Researcher: The target is a putative endonuclease from Flavobacteriaceae.

Target sequence: MPYVYILSNPRRTTLYINFTQDIDTCLAAHRAGTESPFTKKYILVHLIYFEPFEKIETAQARARQLKNWHRAWKWNLIMAANPKLRALSTTDAEPSSASQPYTL

Starting minibinder: QSVLEKGEYSEKNISEKRLVRILREAKVSESNIKKILEIARSDPNGKLELYIGPLNDKYLSIEVDIYVKGIAKSFQFAYDLKERKAELIQQ

Predicted starting complex, target first:
Amino acid sequence: MPYVYILSNPRRTTLYINFTQDIDTCLAAHRAGTESPFTKKYILVHLIYFEPFEKIETAQARARQLKNWHRAWKWNLIMAANPKLRALSTTDAEPSSASQPYTL
Amino acid sequence: QSVLEKGEYSEKNISEKRLVRILREAKVSESNIKKILEIARSDPNGKLELYIGPLNDKYLSIEVDIYVKGIAKSFQFAYDLKERKAELIQQ
Repeated sequence: MPYVYILSNPRRTTLYINFTQDIDTCLAAHRAGTESPFTKKYILVHLIYFEPFEKIETAQARARQLKNWHRAWKWNLIMAANPKLRALSTTDAEPSSASQPYTL
Repeated sequence: QSVLEKGEYSEKNISEKRLVRILREAKVSESNIKKILEIARSDPNGKLELYIGPLNDKYLSIEVDIYVKGIAKSFQFAYDLKERKAELIQQ
């Protein structure tokens, strides 16, 4: 299932926005450092937001759209769904877990 | 004091001259500085915003937001506090 997902660092100062066909495999690859040297190097591995899609092309277009949003709008979108900015889990197929609320 | 030494800083409506000075101090590539300015100048009412904050103990996050004609373009850099240079991590 296609997803748009947003990763952040522990301090919640940086967003990494992308899309994937398989979110569980993709997140595991980020943590292992095999998906992006930047997310490994800067510890951008906490999932704080995701959106499901039926088609990969739609997920890709959404990721591009979000990258073109004003900073405040991106953070407001995330906080509307995840007000404590918790690290989310996809093991239950729903965003239900949190580790740390953290702002700025 | 340099904004890079403060480690946390934000400025809306930053001037091009001030932004370029800060990015050069951070050793952001001239190619990326040129791209940022070209986008900002595509709209005579274009606005620049700068956000700096801790990425982790070794790096600062430097985000440049460019607001033109109702959309934003964002450049995200990591500034190495020890090596005193930045690399682009996303745009």

Modeller: All structures and binding effects here are computed predictions, not measurements.

Researcher: What do binder mutations E49D in strand 2 and D65M in strand 3 do?

Modeller: They rank about level with the start, which stays the best design so far. The shorter aspartate loses a faint contact with target H70, while methionine only grazes target R71, as D65 does.

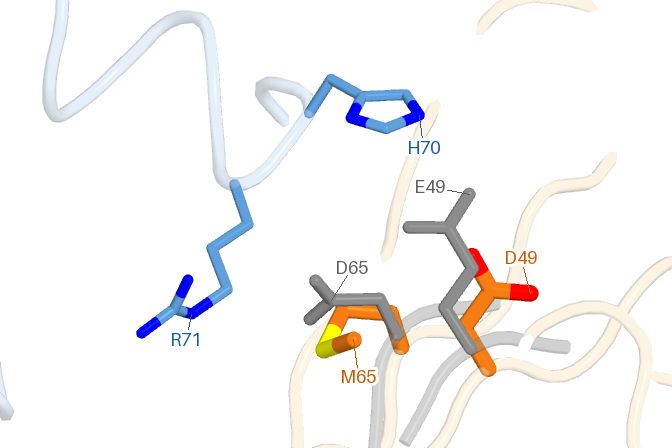
E49D and D65M near target H70 and R71, with old side chains gray, new ones orange and target residues blue. Throughout, dashed lines are the polar contacts of just the one model drawn; the discussion ignores those that don't recur across predictions.

Researcher: And Y51F in strand 2 with Y59E in strand 3?

Modeller: The pair is predicted to be tolerated, without gain. Phenylalanine keeps a ring against target R71, suggesting the hydroxyl is dispensable here. Glutamate gives up most of Y59's contact with target Y42.

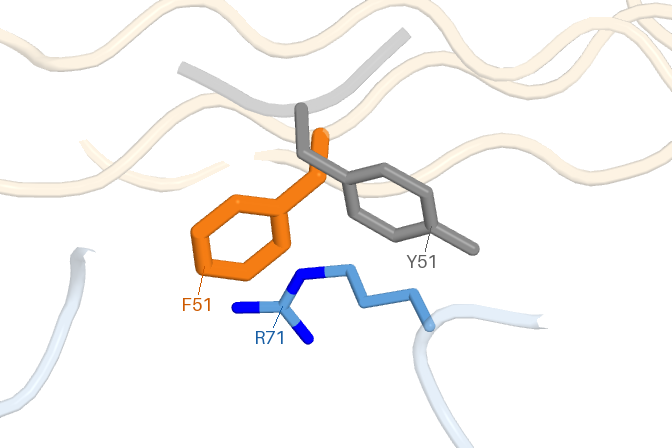
Y51F beside target R71.

Researcher: What about S74G in strand 4 and L88T in strand 5?

Modeller: That ranks far worse. Neither serine nor glycine steadily touches the target, and threonine loses only a slight contact with target F38. Those contacts explain little; glycine's flexibility may destabilize the strand.

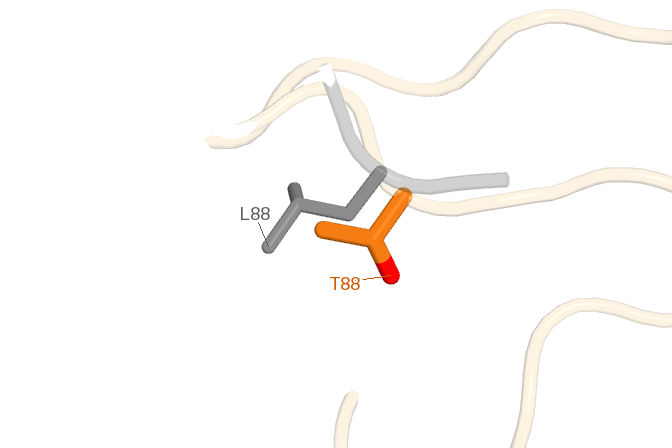
L88T, with no target residue close enough to draw.

Researcher: How does Y51A fare alone?

Modeller: Its rank is essentially unchanged. Alanine still rests against target R71, so the ring appears unnecessary in this design.

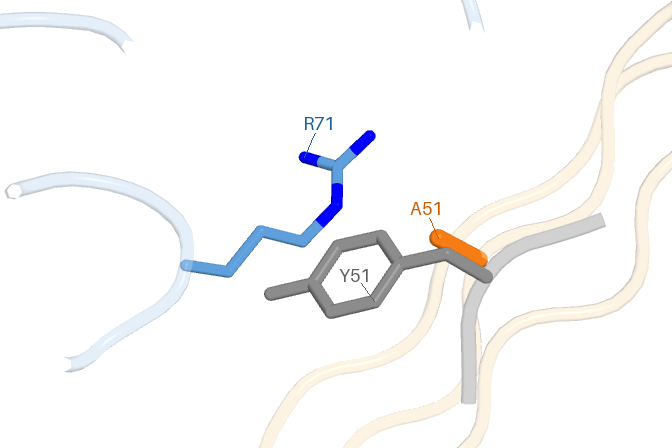
Y51A beside target R71.

Researcher: And L55I with N56F, both in strand 2?

Modeller: They are predicted to be tolerated but are not kept. Isoleucine preserves the backbone hydrogen bond to target N9 and the packing against target Y42. Position 56 goes from grazing Y42 to lying against the target's hydrophobic I43, and the binder shifts.

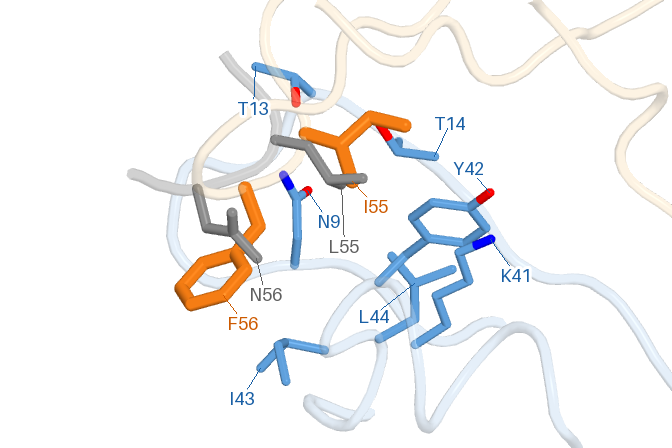
L55I and N56F near target N9, Y42 and I43.

Researcher: What if Y51A comes with the loop mutation I89V?

Modeller: The design ranks far lower, with no reliable placement on the target. Originally, Y51 meets target R71, and I89 sits against target F38 and Y42. Since Y51A alone is tolerated, the smaller valine, or the combination, probably leaves too little packing.

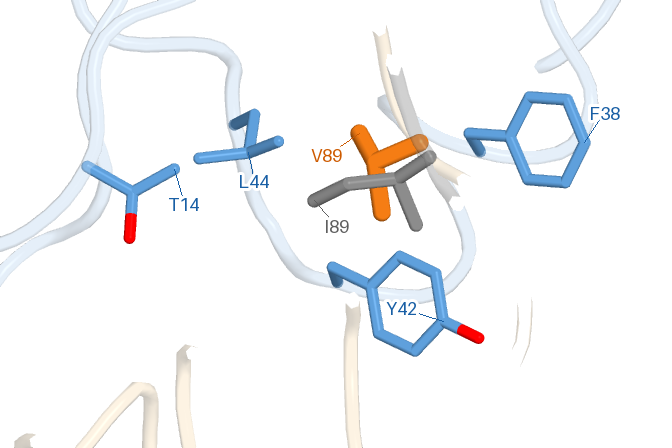
I89V near target F38 and Y42.

Researcher: What does E87M in strand 5 do?

Modeller: It ranks about the same. Methionine gives up a salt bridge to target K41 and a hydrogen bond to target Y42, so these seem to contribute little, perhaps because water competes for them.

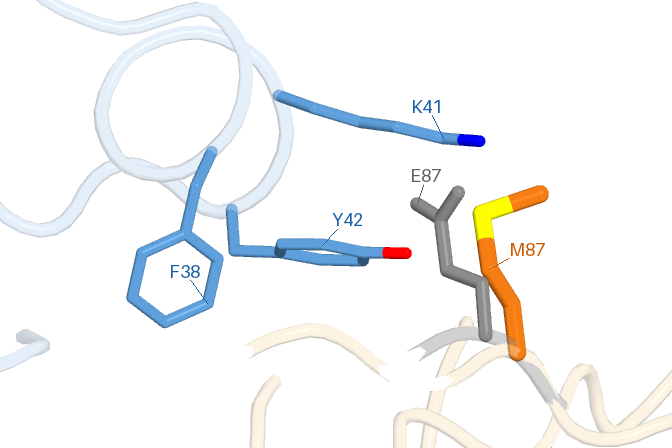
E87M near target F38, K41 and Y42.

Researcher: And A78F in strand 4?

Modeller: It is predicted to be severely damaging. Alanine fits against target Y42, whereas phenylalanine yields no dependable model of the complex. There is probably no room for a ring.

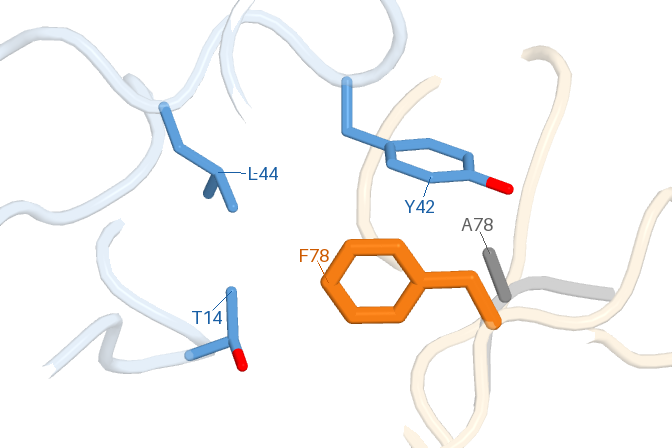
A78F near target T14, Y42 and L44.

Researcher: How about A72L, in the same strand?

Modeller: That ranks much worse, so the starting design stands. Leucine lies against target N68 and W69, but alanine's backbone-to-backbone hydrogen bond with N68 disappears. The extra bulk may push the strand out of position.

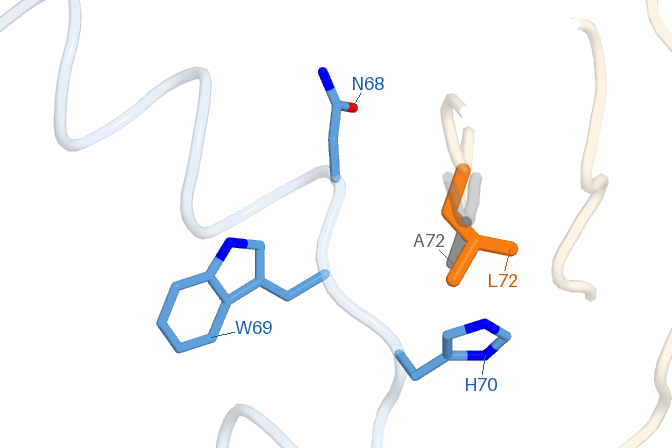
A72L near target N68, W69 and H70.

Researcher: What happens with E38K in helix 3 and S74H?

Modeller: The pair ranks better and becomes the best design so far. Unlike serine, histidine reaches target N68, R71 and K74, hydrogen-bonding to K74 and taking over binder A72's backbone bond to N68. Binder Y51 gains a hydrogen bond to target R71, and binder D65 gains one to that residue's backbone. Position 38 has no steady contact either way, so histidine is the likelier contributor, though this round cannot separate them.

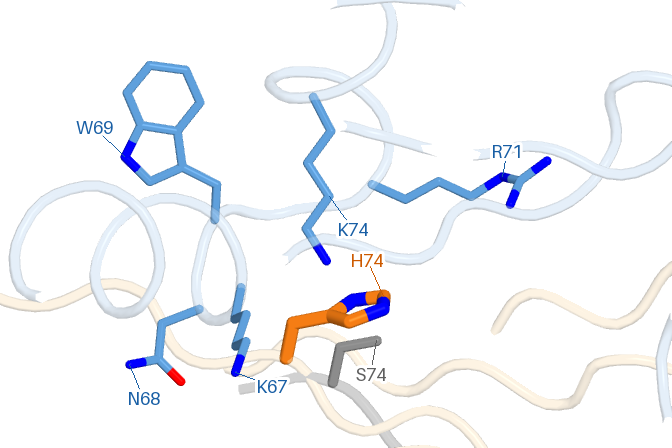
S74H near target N68, R71 and K74.

Researcher: On that new background, what about Y51E with E63D in strand 3?

Modeller: They rank far lower, and the binder's placement becomes uncertain. Both original residues hold target R71, Y51 by a hydrogen bond and E63 by a salt bridge. Aspartate may be too short for that bridge, and extra negative charge appears to be no substitute for fit.

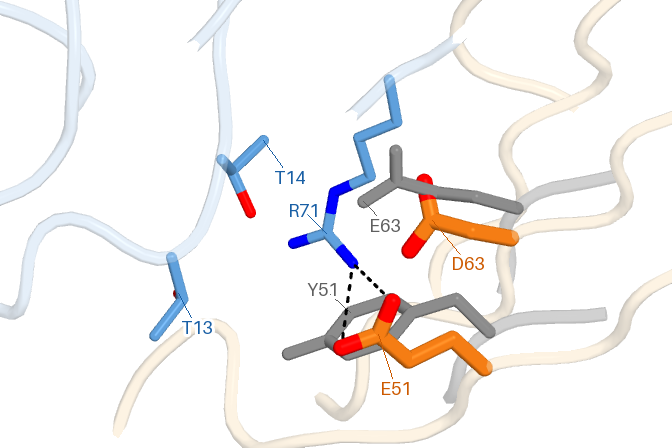
Y51E and E63D near target T13, T14 and R71.

Researcher: And N56D?

Modeller: It is predicted to be tolerated, but is not carried forward. Light contacts with target K41 and Y42 give way to an equally light one with target R11, suggesting a peripheral position.

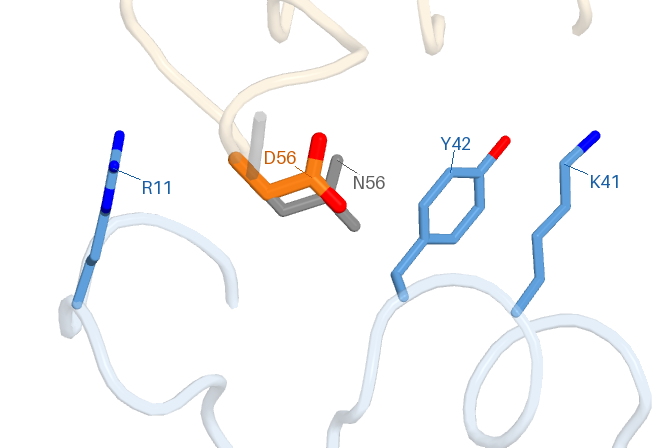
N56D near target R11, K41 and Y42.

Researcher: What do A72I and L88F do together?

Modeller: They rank much worse. Isoleucine keeps contact with target H70 but trades target W73 for N68, while binder D65 loses its hold on target H70 and R71. Position 88 still only brushes target F38. Bulk at 72 is the plausible cause, as with A72L.

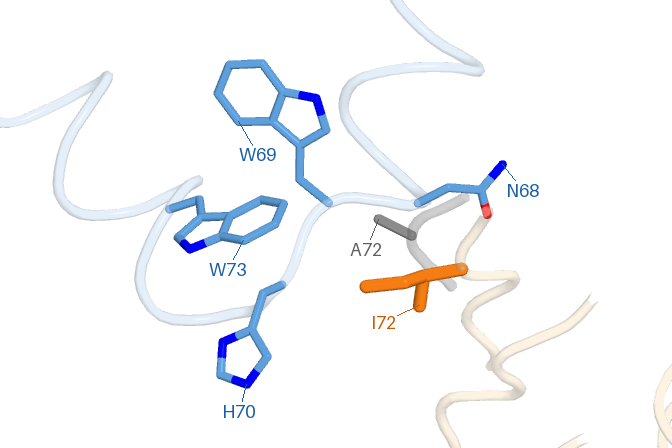
A72I near target N68, H70 and W73.

Researcher: And N56Y with I89V?

Modeller: This pair is predicted to be highly damaging, leaving no trustworthy complex. Beforehand, N56 only skims target K41 and Y42, while I89 presses against target F38. Position 56 accepts other replacements, and both designs containing I89V fall sharply, which points to valine without isolating it.

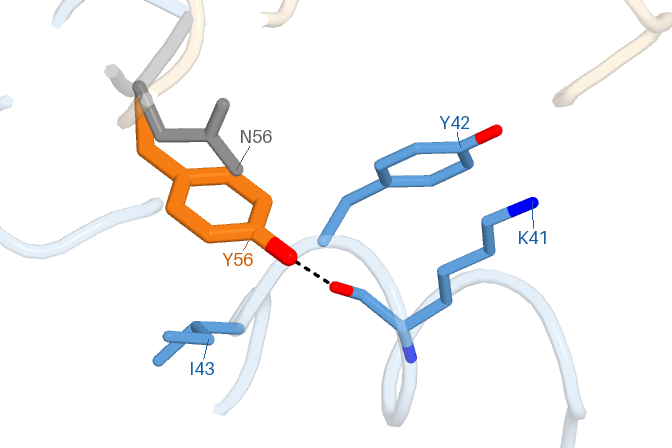
N56Y near target K41, Y42 and I43.

Researcher: What about Q76L in strand 4 and Q90A in the terminal loop?

Modeller: The result ranks far lower. Leucine firms up a marginal contact with target T14, and alanine loses one with target F38. Elsewhere, binder Y51 and D65 lose their hydrogen bonds to target R71, which may outweigh the new packing.

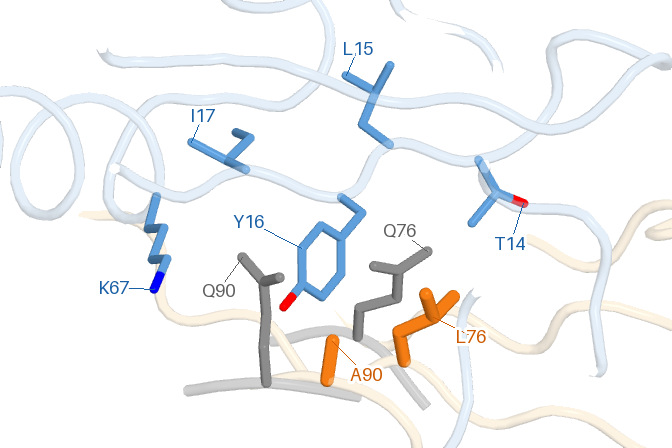
Q76L and Q90A near target T14, L15, Y16, I17 and K67.

Researcher: And L55I with A78L?

Modeller: They rank far worse, with no reliable binding arrangement. Both original residues lean on target Y42. L55I is tolerated alongside N56F, whereas A78F alone is damaging, so crowding at 78 is the likelier explanation.

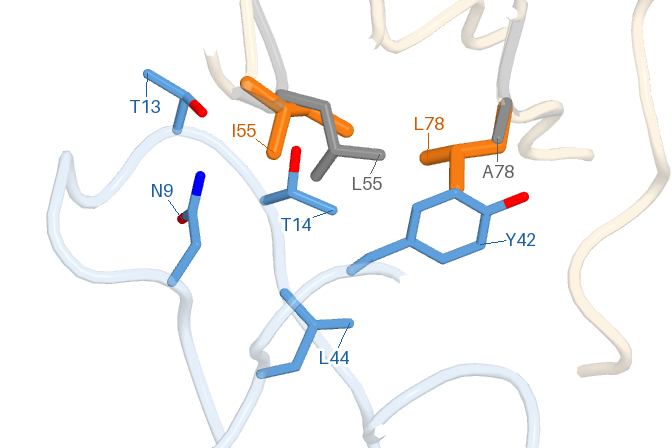
L55I and A78L, laid onto the earlier design's pose, near target N9, T14 and Y42.

Researcher: What does E5K in helix 1 do?

Modeller: It is predicted to be advantageous and joins the best design so far. Neither residue steadily touches the target, so contacts do not explain the gain. Reversing the charge might suit the binder's own fold.

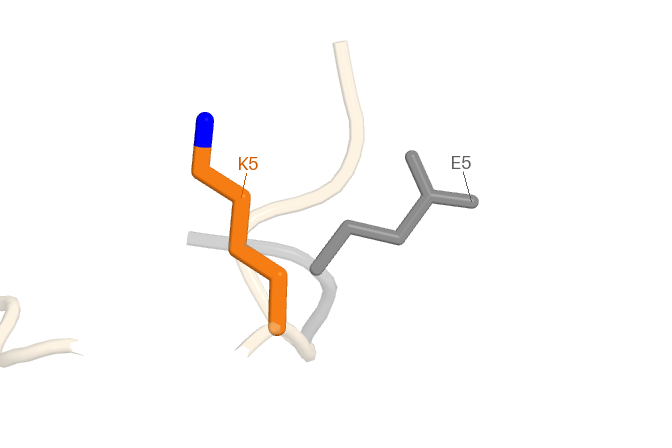
E5K, with no target residue close enough to draw.

Researcher: And Y9G in strand 1 with Y67S in strand 3?

Modeller: The pair ranks higher and is kept. Serine replaces tyrosine's packing against target H70 with a hydrogen bond, which suits histidine's polar ring, although binder H74 loses its backbone bond to target N68. Position 9 has no steady contact before or after, but neither mutation can be credited alone.

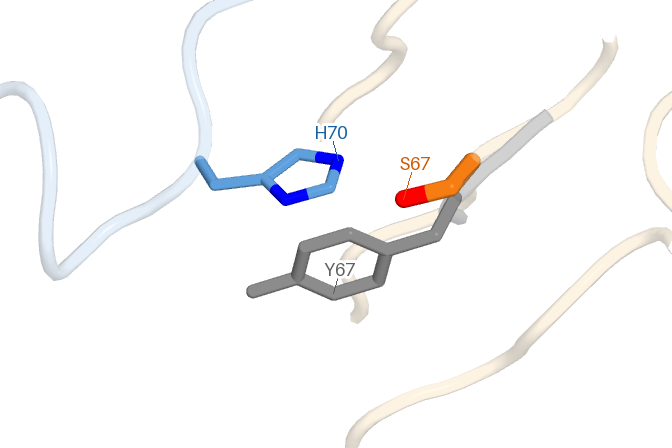
Y67S beside target H70.

Researcher: Which design is best overall?

Modeller: The one carrying E5K, Y9G, E38K, Y67S and S74H. It ranks far better than the start, and its interface is confidently predicted.

Final sequence: QSVLKKGEGSEKNISEKRLVRILREAKVSESNIKKILKIARSDPNGKLELYIGPLNDKYLSIEVDISVKGIAKHFQFAYDLKERKAELIQQ

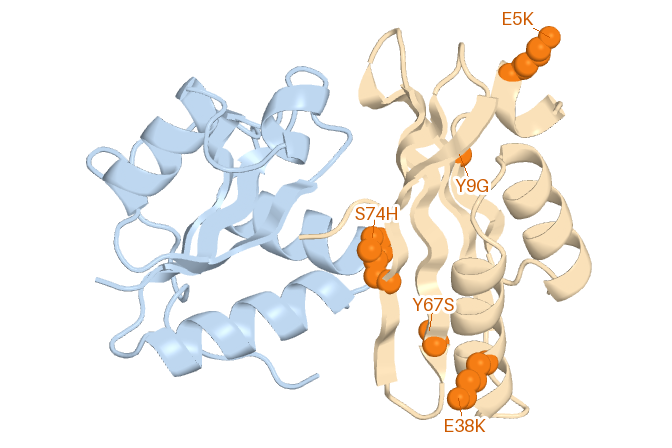
The final complex, with the target pale blue, the binder pale orange and side chains that differ from the start as orange spheres.

Researcher: So what does this target want from a binder?

Modeller: The predictions favor a polar network around target H70, R71 and K74. On the binder, that means glutamate at 63 for the R71 salt bridge, histidine at 74 reaching K74, and serine at 67 bonding to H70. Binder Y51 and D65 join this network, though both are replaceable in the starting design.

At the target's aromatic F38 and Y42, the predictions favor closely fitted hydrophobic binder residues: isoleucine at 89, alanine at 78, and leucine or isoleucine at 55, whose backbone bonds to target N9. Binder positions 56, 59 and 87 look more permissive, and lysine is preferred to glutamate at 5, away from the interface.

They disfavor bulky side chains at binder positions 72 and 78. From paired mutations only, they also argue against valine at 89, Y51E with E63D, S74G with L88T, and Q76L with Q90A.